Antibody side chains against a DUF3006 domain-containing protein

Target, a DUF3006 domain-containing protein from Eubacteriales: MIVVVDRFEGKFAVIEFPDRTTKDVPLDNLPSSLKPGDCLLFDDGKYSVAPEETEKRKAIIRDMMKSMWSDK

Starting antibody, heavy chain (HC) then light chain (LC), each numbered in simple sequence order: VH: QVKLVQSGAEVKKPGASVKVSCKASGYTSDIEIAAWVRQAPGQGLEWIGEILLEEGKTNYAQKFQGRATMTADTSTSTVYMELSSLRSEDTAVYYCARLFLGYPIEEVWGQGTTVTVSS VL: DIQMTQSPSSLSASVGDRVTITCQASQDIGLNLNWYQQKPGKAPKLLIYYTDTLQSGVPSRFSGSGSGTDYTFTISSLQPEDIATYYCQQFDRSPHTFGGGTKVEIK

Computed backbone of the complex, before any changes:
Amino acid sequence: MIVVVDRFEGKFAVIEFPDRTTKDVPLDNLPSSLKPGDCLLFDDGKYSVAPEETEKRKAIIRDMMKSMWSDK
Amino acid sequence: QVKLVQSGAEVKKPGASVKVSCKASGYTSDIEIAAWVRQAPGQGLEWIGEILLEEGKTNYAQKFQGRATMTADTSTSTVYMELSSLRSEDTAVYYCARLFLGYPIEEVWGQGTTVTVSS
Amino acid sequence: DIQMTQSPSSLSASVGDRVTITCQASQDIGLNLNWYQQKPGKAPKLLIYYTDTLQSGVPSRFSGSGSGTDYTFTISSLQPEDIATYYCQQFDRSPHTFGGGTKVEIK
């Protein structure tokens, strides 16, 4: 399943699941260099990067906010 | 699950204004866009405009520019749309649709508010 | 404004049939297209966003495809509860225009 990094709290990332529940996951159990909004594949108890899903999600959000986007 | 509840039906005379509200329950902290869409009797869907709730930035279809005003009260999770200088052709059901930019991305619609403009 | 031409305006099909609805945009809108279902007396419901992504809880018999200016919405096996009017909507540019709708009926 695809899950999303919501935010970081100390040595944990708060991960949002498709049912919109969250779970605090130790950074040691996660791929390195994650940012809020990154997608992960959660499969068989393991988290791995999902770069195609991350880019798709970014593109959708960018396009939905297109007329309101500031030049920053 | 987020639910949207809109304010009740309105009957107005030509030249008056109407203000419709749209309150979310089960609010999240995700970035949120609200849109207003209307549907005249027996007709299709017509997009009025949108508001980015956190910043209050608005974007209106040209047809409604100068007559429509959208606002948000983030403390109550409520979005408003006010339409002024009402005409009989503004008779429609007015829907709010709220897009939550979390995961998954979700769009939820209110039940609609019937606005009738008659002399 | 981008015009969204939706075809057909209505159709009638049997339970179990494959149903296909098309939308054509007057300009390139990339993947920025949604599909909605509206039953009589009810608010529209988003089924598919960003051309092919199902919203949560939407049955897998619904699908979307396309890019650029030509988009297709498919119901793989029509069910009685799928009687509705279906709309496409582009969100590439303001105003976020809707197609004219397709009324789907059971024979």

All structures and binding changes here are computed, by a model that judges predicted interfaces; none is measured.

The first mutant combines HC Y103F + LC N32S. In the starting design, the reference for now, HC Tyr103 in CDR-H3 packs against target Ile2 and Val4, while LC Asn32 in CDR-L1 hydrogen-bonds to target Asp63. How is the thermodynamic favourability of binding affected by Y103F + N32S?

Prediction: It goes up, by a large margin, and this mutant becomes the reference. In the model, HC Phe103 reaches target Val3, Val4, Glu16, Phe17, Pro18 and Arg57, while LC Ser32 only grazes Asp63. A likely reason is that Phe, lacking Tyr's hydroxyl, suits this largely nonpolar patch, but the two substitutions came together and the gain can't be divided between them.

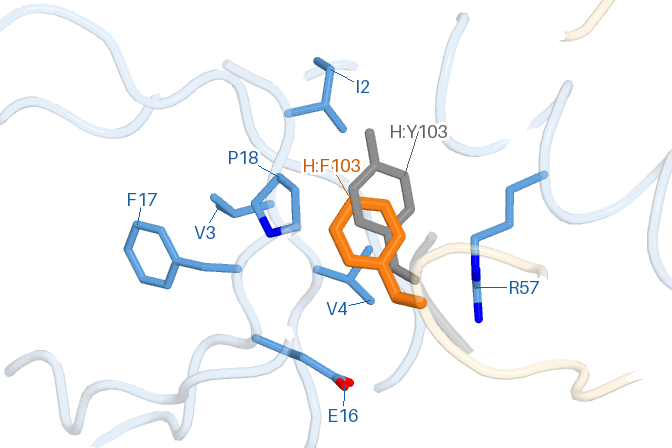
HC Y103F, with the old side chain in gray, the new one in orange and target residues including Val3, Val4, Phe17 and Pro18 in blue. Each close-up shows one of several predicted models, with close polar atoms joined by dashes; some don't hold up in repeat predictions, and the text doesn't count them.

Next comes HC F100N, also in CDR-H3. In the reference, HC Phe100 has no lasting contact with the target. Which direction does binding move with F100N?

Prediction: Upward, and clearly so; F100N is carried forward into the reference. HC Asn100 itself makes only a glancing contact with target Arg20, but the backbone of neighbouring HC Leu101 now hydrogen-bonds to target Arg57. Perhaps a polar side chain is simply more at ease than a large nonpolar one at a spot with no steady partner.

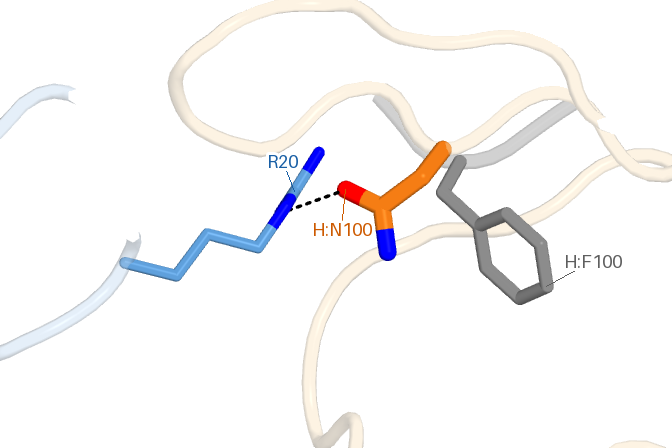
HC F100N beside target Arg20.

HC Leu52, in CDR-H2, packs against target Met65. The mutant L52F puts a larger aromatic ring there. Is binding to the target preserved in the L52F variant?

Prediction: Yes, essentially preserved, so the reference stays as it is. HC Phe52 is modelled against target Met65, Ser67 and Met68. Elsewhere, HC Glu50 loses its packing on Met68 and LC His96 loses a hydrogen bond to Ser67. The wider nonpolar contact is probably offset by these losses.

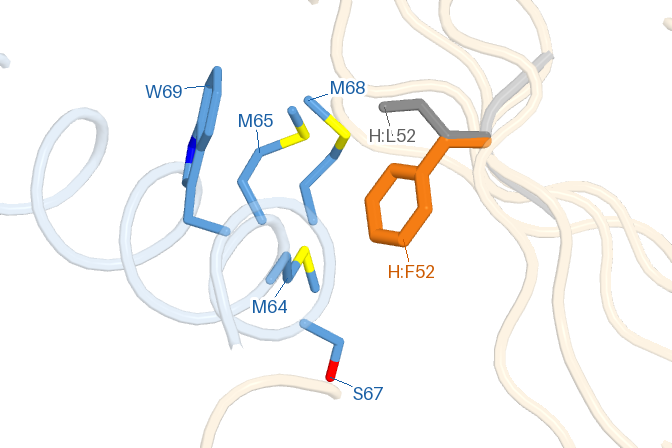
HC L52F with target Met64, Met65, Ser67, Met68 and Trp69.

Back in CDR-H3, HC Phe103 now packs against target Val3, Val4, Glu16, Phe17, Pro18 and Arg57. The substitution is F103V. I'm deciding whether to order the F103V variant of this binder. Does it bind the target better or worse than the reference?

Prediction: Worse; binding is expected to drop by a large margin, and the reference keeps Phe103. HC Val103 packs only on target Val4 and Glu16, though its backbone gains a hydrogen bond to Glu16. HC Leu101 also loses target Met64, and HC Pro104 loses Arg20. The smaller, non-aromatic side chain probably covers too little of the patch.

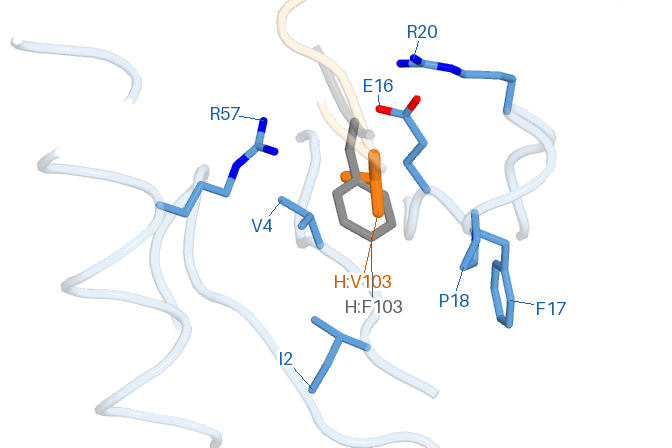
HC F103V with target residues including Val4, Glu16, Phe17, Pro18 and Arg57.

Two substitutions come together here: HC N100F + LC S32A. HC Asn100 grazes target Arg20, and LC Ser32 grazes target Asp63. How is the thermodynamic favourability of binding affected by N100F + S32A?

Prediction: It goes down, plainly, and neither substitution is kept. Neither new side chain has a steady target contact, and the backbone hydrogen bond from HC Leu101 to target Arg57 disappears. N100F undoes a substitution that helped when made alone, so it probably accounts for at least part of the drop; the share due to S32A is unknown.

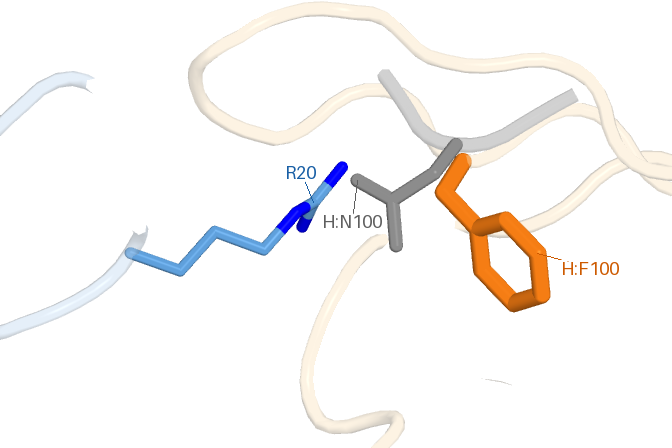
HC N100F beside target Arg20.

LC S32D tests an acid in CDR-L1, where LC Ser32 lightly touches target Asp63. Which direction does binding move with S32D?

Prediction: Nowhere; it is expected to stay flat, and the reference keeps Ser32. LC Asp32 forms a salt bridge with target Lys66 but also sits close to Asp63, which carries the same charge. LC Tyr50 meanwhile gives up its hydrogen bond to Asp63. The attraction and the repulsion probably roughly cancel.

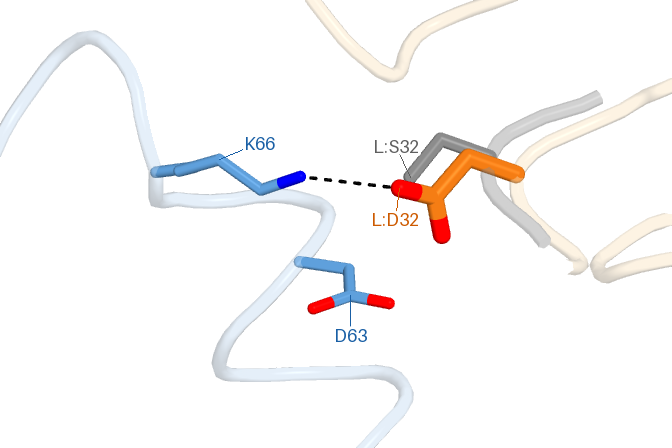
LC S32D with target Asp63 and Lys66.

The next mutant is HC E50A + T58N, both in CDR-H2. HC Glu50 hydrogen-bonds to target Ser67 and packs on Met68; HC Thr58 makes slight contact with Met68. Is binding to the target preserved in the E50A + T58N variant?

Prediction: No, it's much reduced, and the reference is unchanged. HC Ala50 still packs on target Met68 but has no hydrogen bond to Ser67. HC Asn58 gains a backbone hydrogen bond to target Trp69, and HC Lys57 loses its contacts with Met68. Losing Glu50's polar group may matter most, but the pair was never separated.

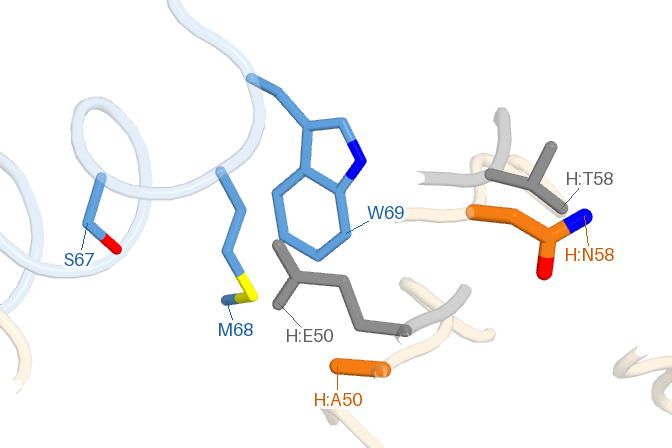
HC E50A + T58N with target Ser67, Met68 and Trp69.

HC Glu55, in CDR-H2, sits at the edge of target Trp69 with little contact. The substitution is E55V. I'm deciding whether to order the E55V variant of this binder. Does it bind the target better or worse than the reference?

Prediction: Neither; it's expected to be about the same, and Glu55 stays in the reference. HC Val55 has no steady target contact, while HC Asn59 picks up packing on target Met68. With so slight a contact to begin with, there was probably little to lose.

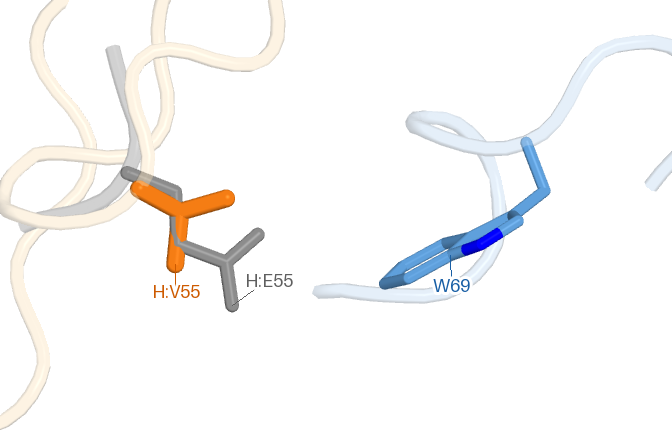
HC E55V beside target Trp69.

HC Pro104, in CDR-H3, packs on target Pro18 and Arg20, and its backbone hydrogen-bonds to Arg20. The mutant is P104V. How is the thermodynamic favourability of binding affected by P104V?

Prediction: It goes down, by a large margin, so Pro104 remains. HC Val104 packs on target Glu16 and Arg20, without Pro18 and without the backbone hydrogen bond. HC Phe103 shifts too, leaving target Val3 for Asp6 and Gly37. The lost nonpolar contact with Pro18 is one plausible reason.

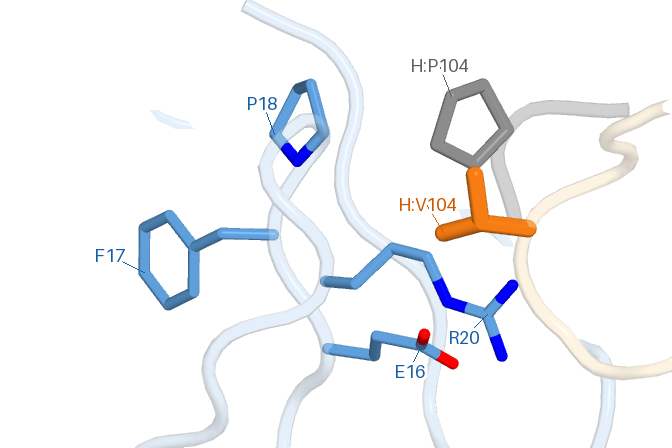
HC P104V with target Glu16, Phe17, Pro18 and Arg20.

HC D30Y + L99F changes CDR-H1 and CDR-H3 at once. HC Asp30 forms a salt bridge with target Arg20 while lying near the like-charged Glu16; HC Leu99 packs on target Met64. Which direction does binding move with D30Y + L99F?

Prediction: Downward, and far; the reference is untouched. The model does not settle on a trustworthy placement for this mutant, so there are no new contacts to read. Losing Asp30's negative charge opposite Arg20 could contribute, but the contacts cannot confirm it or separate the two substitutions.

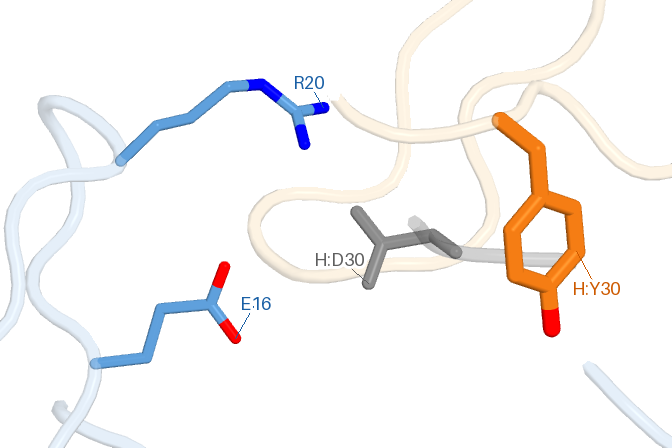
HC D30Y, laid onto the earlier design's pose, with target Glu16 and Arg20.

HC Lys57, in CDR-H2, hydrogen-bonds to the backbone of target Met68 and packs on Met68 and Trp69. The substitution is K57M. Is binding to the target preserved in the K57M variant?

Prediction: Yes, essentially preserved, and the reference keeps Lys57. HC Met57 packs on target Met68 alone, with no hydrogen bond. A nonpolar side chain against Met68 probably makes up for the lost polar contact.

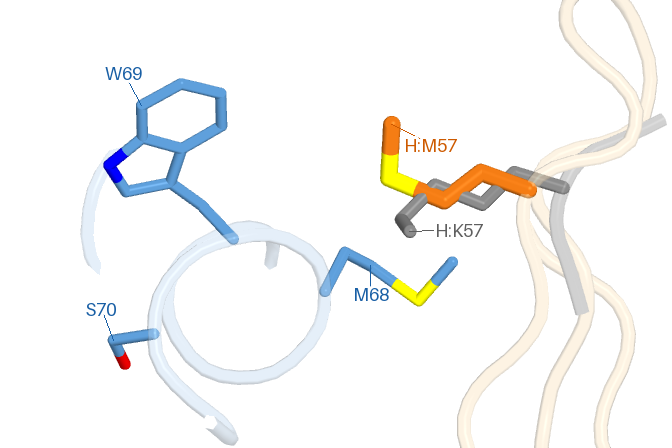
HC K57M with target Met68, Trp69 and Ser70.

On the light chain, D52Q + F91W changes CDR-L2 and CDR-L3. LC Asp52 forms a salt bridge with target Lys56, and LC Phe91 packs on target Asp63 and Met64. I'm deciding whether to order the D52Q + F91W variant of this binder. Does it bind the target better or worse than the reference?

Prediction: Worse; binding is expected to drop sharply, and neither substitution is adopted. LC Gln52 has no steady target contact, while LC Trp91 still packs on Asp63 and Met64. On the heavy chain, Leu101 loses target Met65 and Ile105 loses Met64. Uncharged Gln cannot replace the salt bridge to Lys56, a likely part of the loss, though Trp91 may also contribute.

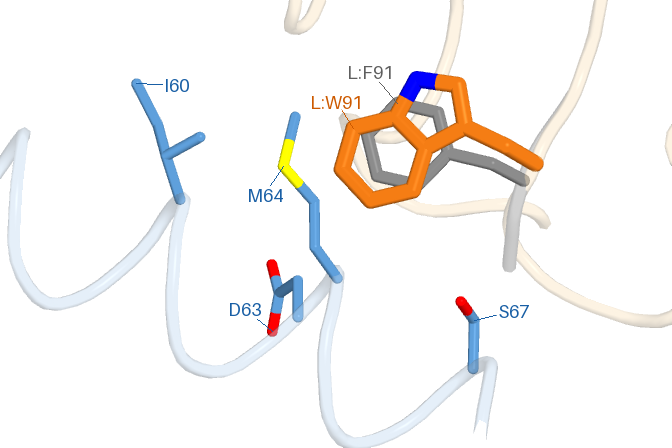
LC F91W with target Ile60, Asp63, Met64 and Ser67.

LC Y50G + D52E alters CDR-L2 twice. LC Tyr50 packs on target Ile60 and Asp63 and hydrogen-bonds to Asp63; LC Asp52 pairs with target Lys56. How is the thermodynamic favourability of binding affected by Y50G + D52E?

Prediction: It goes down, by a large margin, and the reference stands. The modelled placement is too uncertain to show what the new residues touch. Gly has no side chain to replace Tyr50's contacts, which may explain some of the loss, while Glu52 keeps the negative charge. The separate effects remain unknown.

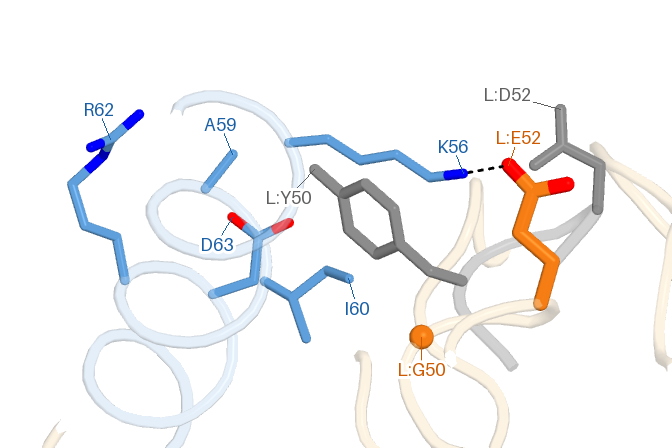
LC Y50G + D52E with target Lys56, Ala59, Ile60, Arg62 and Asp63.

HC T58V + F103V joins a CDR-H2 position to a CDR-H3 one. HC Thr58 touches target Met68 lightly; HC Phe103 covers target Val3, Val4, Glu16, Phe17, Pro18 and Arg57. Which direction does binding move with T58V + F103V?

Prediction: Downward, plainly, so the reference does not change. HC Val58 still touches Met68 only lightly. HC Val103 packs on target Ile2 and Val4, with backbone hydrogen bonds to Glu16 and Arg20. As F103V also weakens predicted binding alone, the loss of the large aromatic side chain is the likelier cause; what T58V adds is unclear.

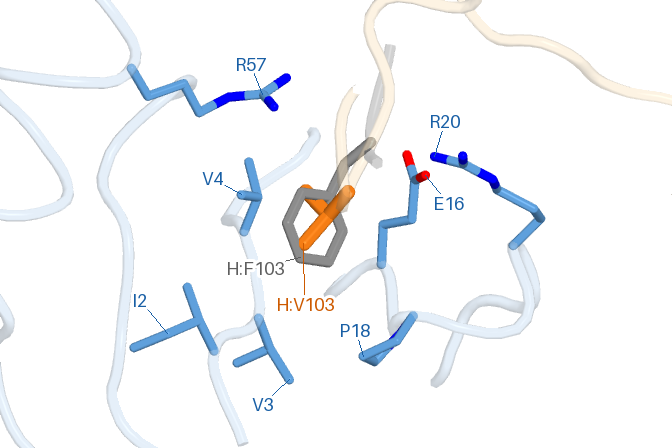
HC F103V, from the T58V + F103V mutant, with target residues including Val3, Val4, Glu16 and Pro18.

HC Ile105, in CDR-H3, packs on target Ile60 and Met64. The substitution is I105P. Is binding to the target preserved in the I105P variant?

Prediction: No, it's strongly reduced, and Ile105 is retained. HC Pro105 packs on target Met64 but not Ile60. The backbone hydrogen bonds from HC Leu101 and Gly102 to target Arg57 vanish, and HC Phe103 loses Val3. Proline's rigid ring probably disturbs the loop as well as covering less nonpolar surface.

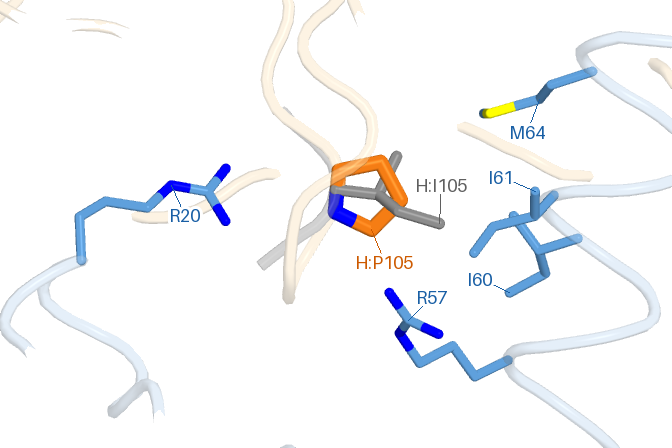
HC I105P with target Arg20, Arg57, Ile60, Ile61 and Met64.

HC P104D + LC S32D pairs two new acids. HC Pro104 packs on target Pro18 and Arg20, with a backbone hydrogen bond to Arg20; LC Ser32 grazes target Asp63. I'm deciding whether to order the P104D + S32D variant of this binder. Does it bind the target better or worse than the reference?

Prediction: Worse; binding is expected to drop by a large margin, and the reference keeps both original residues. HC Asp104 only skims target Arg20 and Arg57, and HC Phe103 loses Val3 and Val4. LC Asp32 again bridges to Lys66 beside like-charged Asp63. S32D alone made little difference, so P104D is the likelier culprit: a charged side chain is a poor substitute for packing on Pro18.

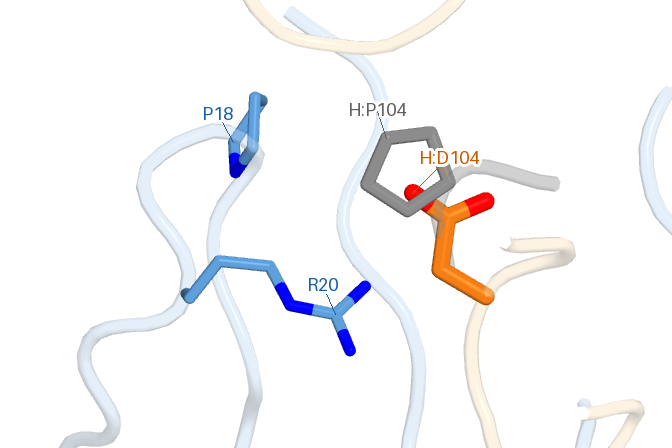
HC P104D with target Pro18 and Arg20.

HC P104I places a larger nonpolar side chain where HC Pro104 packs on target Pro18 and Arg20 and hydrogen-bonds through its backbone to Arg20. How is the thermodynamic favourability of binding affected by P104I?

Prediction: It goes down, again by a large margin, and Pro104 stays. HC Ile104 packs on target Val4, Glu16 and Arg20, and its backbone hydrogen-bonds to Glu16 and Arg20. So neither nonpolar character nor the Arg20 hydrogen bond is enough. What is missing is the contact with Pro18 and that of HC Phe103 with Val3, a plausible reason for the drop.

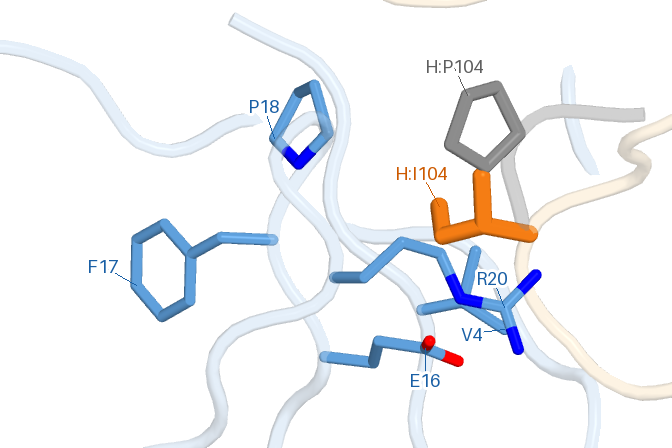
HC P104I with target Val4, Glu16, Phe17, Pro18 and Arg20.

The overall best is therefore the starting antibody with HC Y103F + F100N and LC N32S, predicted to bind far better than the start, with moderate confidence in the modelled interface: VH: QVKLVQSGAEVKKPGASVKVSCKASGYTSDIEIAAWVRQAPGQGLEWIGEILLEEGKTNYAQKFQGRATMTADTSTSTVYMELSSLRSEDTAVYYCARLNLGFPIEEVWGQGTTVTVSS VL: DIQMTQSPSSLSASVGDRVTITCQASQDIGLSLNWYQQKPGKAPKLLIYYTDTLQSGVPSRFSGSGSGTDYTFTISSLQPEDIATYYCQQFDRSPHTFGGGTKVEIK

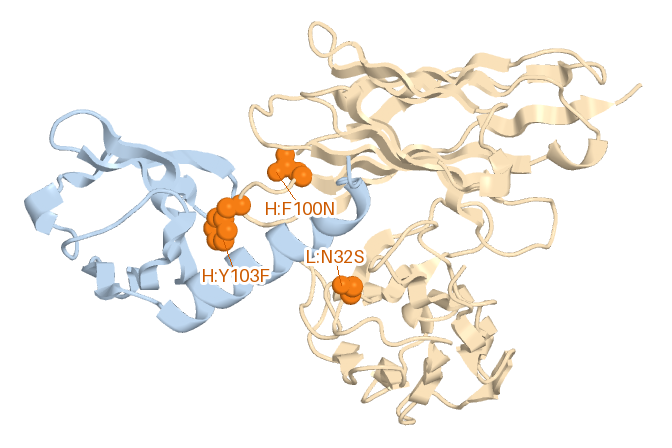
The whole final complex, with the target in pale blue, the binder in pale orange and the side chains that differ from the start as orange spheres.

What does this target want from a binder? The predictions favor a CDR-H3 that fills the nonpolar patch around target Val3, Val4, Phe17 and Pro18. HC 103 wants a large aromatic: Phe beats Val, though its advantage over Tyr was seen only alongside LC N32S. HC 104 wants Pro; Val and Ile each cost a great deal, as did Asp in a pair. HC 105 wants Ile, packed on Ile60 and Met64, and not Pro. HC 100, with no firm contact, favors polar Asn over Phe.

Charge and polarity matter around that core. The target's basic residues invite acids: HC Asp30 and Glu106 face Arg20, LC Asp52 faces Lys56, and LC Asp92 faces Lys66. Keeping LC Asp52, LC Tyr50 and HC Glu50, which hydrogen-bonds to Ser67, looks prudent, but they were changed only in pairs, so their individual weight is uncertain. The same holds for HC Asp30 and Leu99.

Other positions look forgiving: HC 52 accepts Leu or Phe, HC 55 Glu or Val, HC 57 Lys or Met, and LC 32 Ser or Asp. Above all, the predictions advise against shrinking the aromatic at HC 103 or replacing the proline beside it. They also caution that a new contact, even a salt bridge, need not improve binding if others are lost in exchange.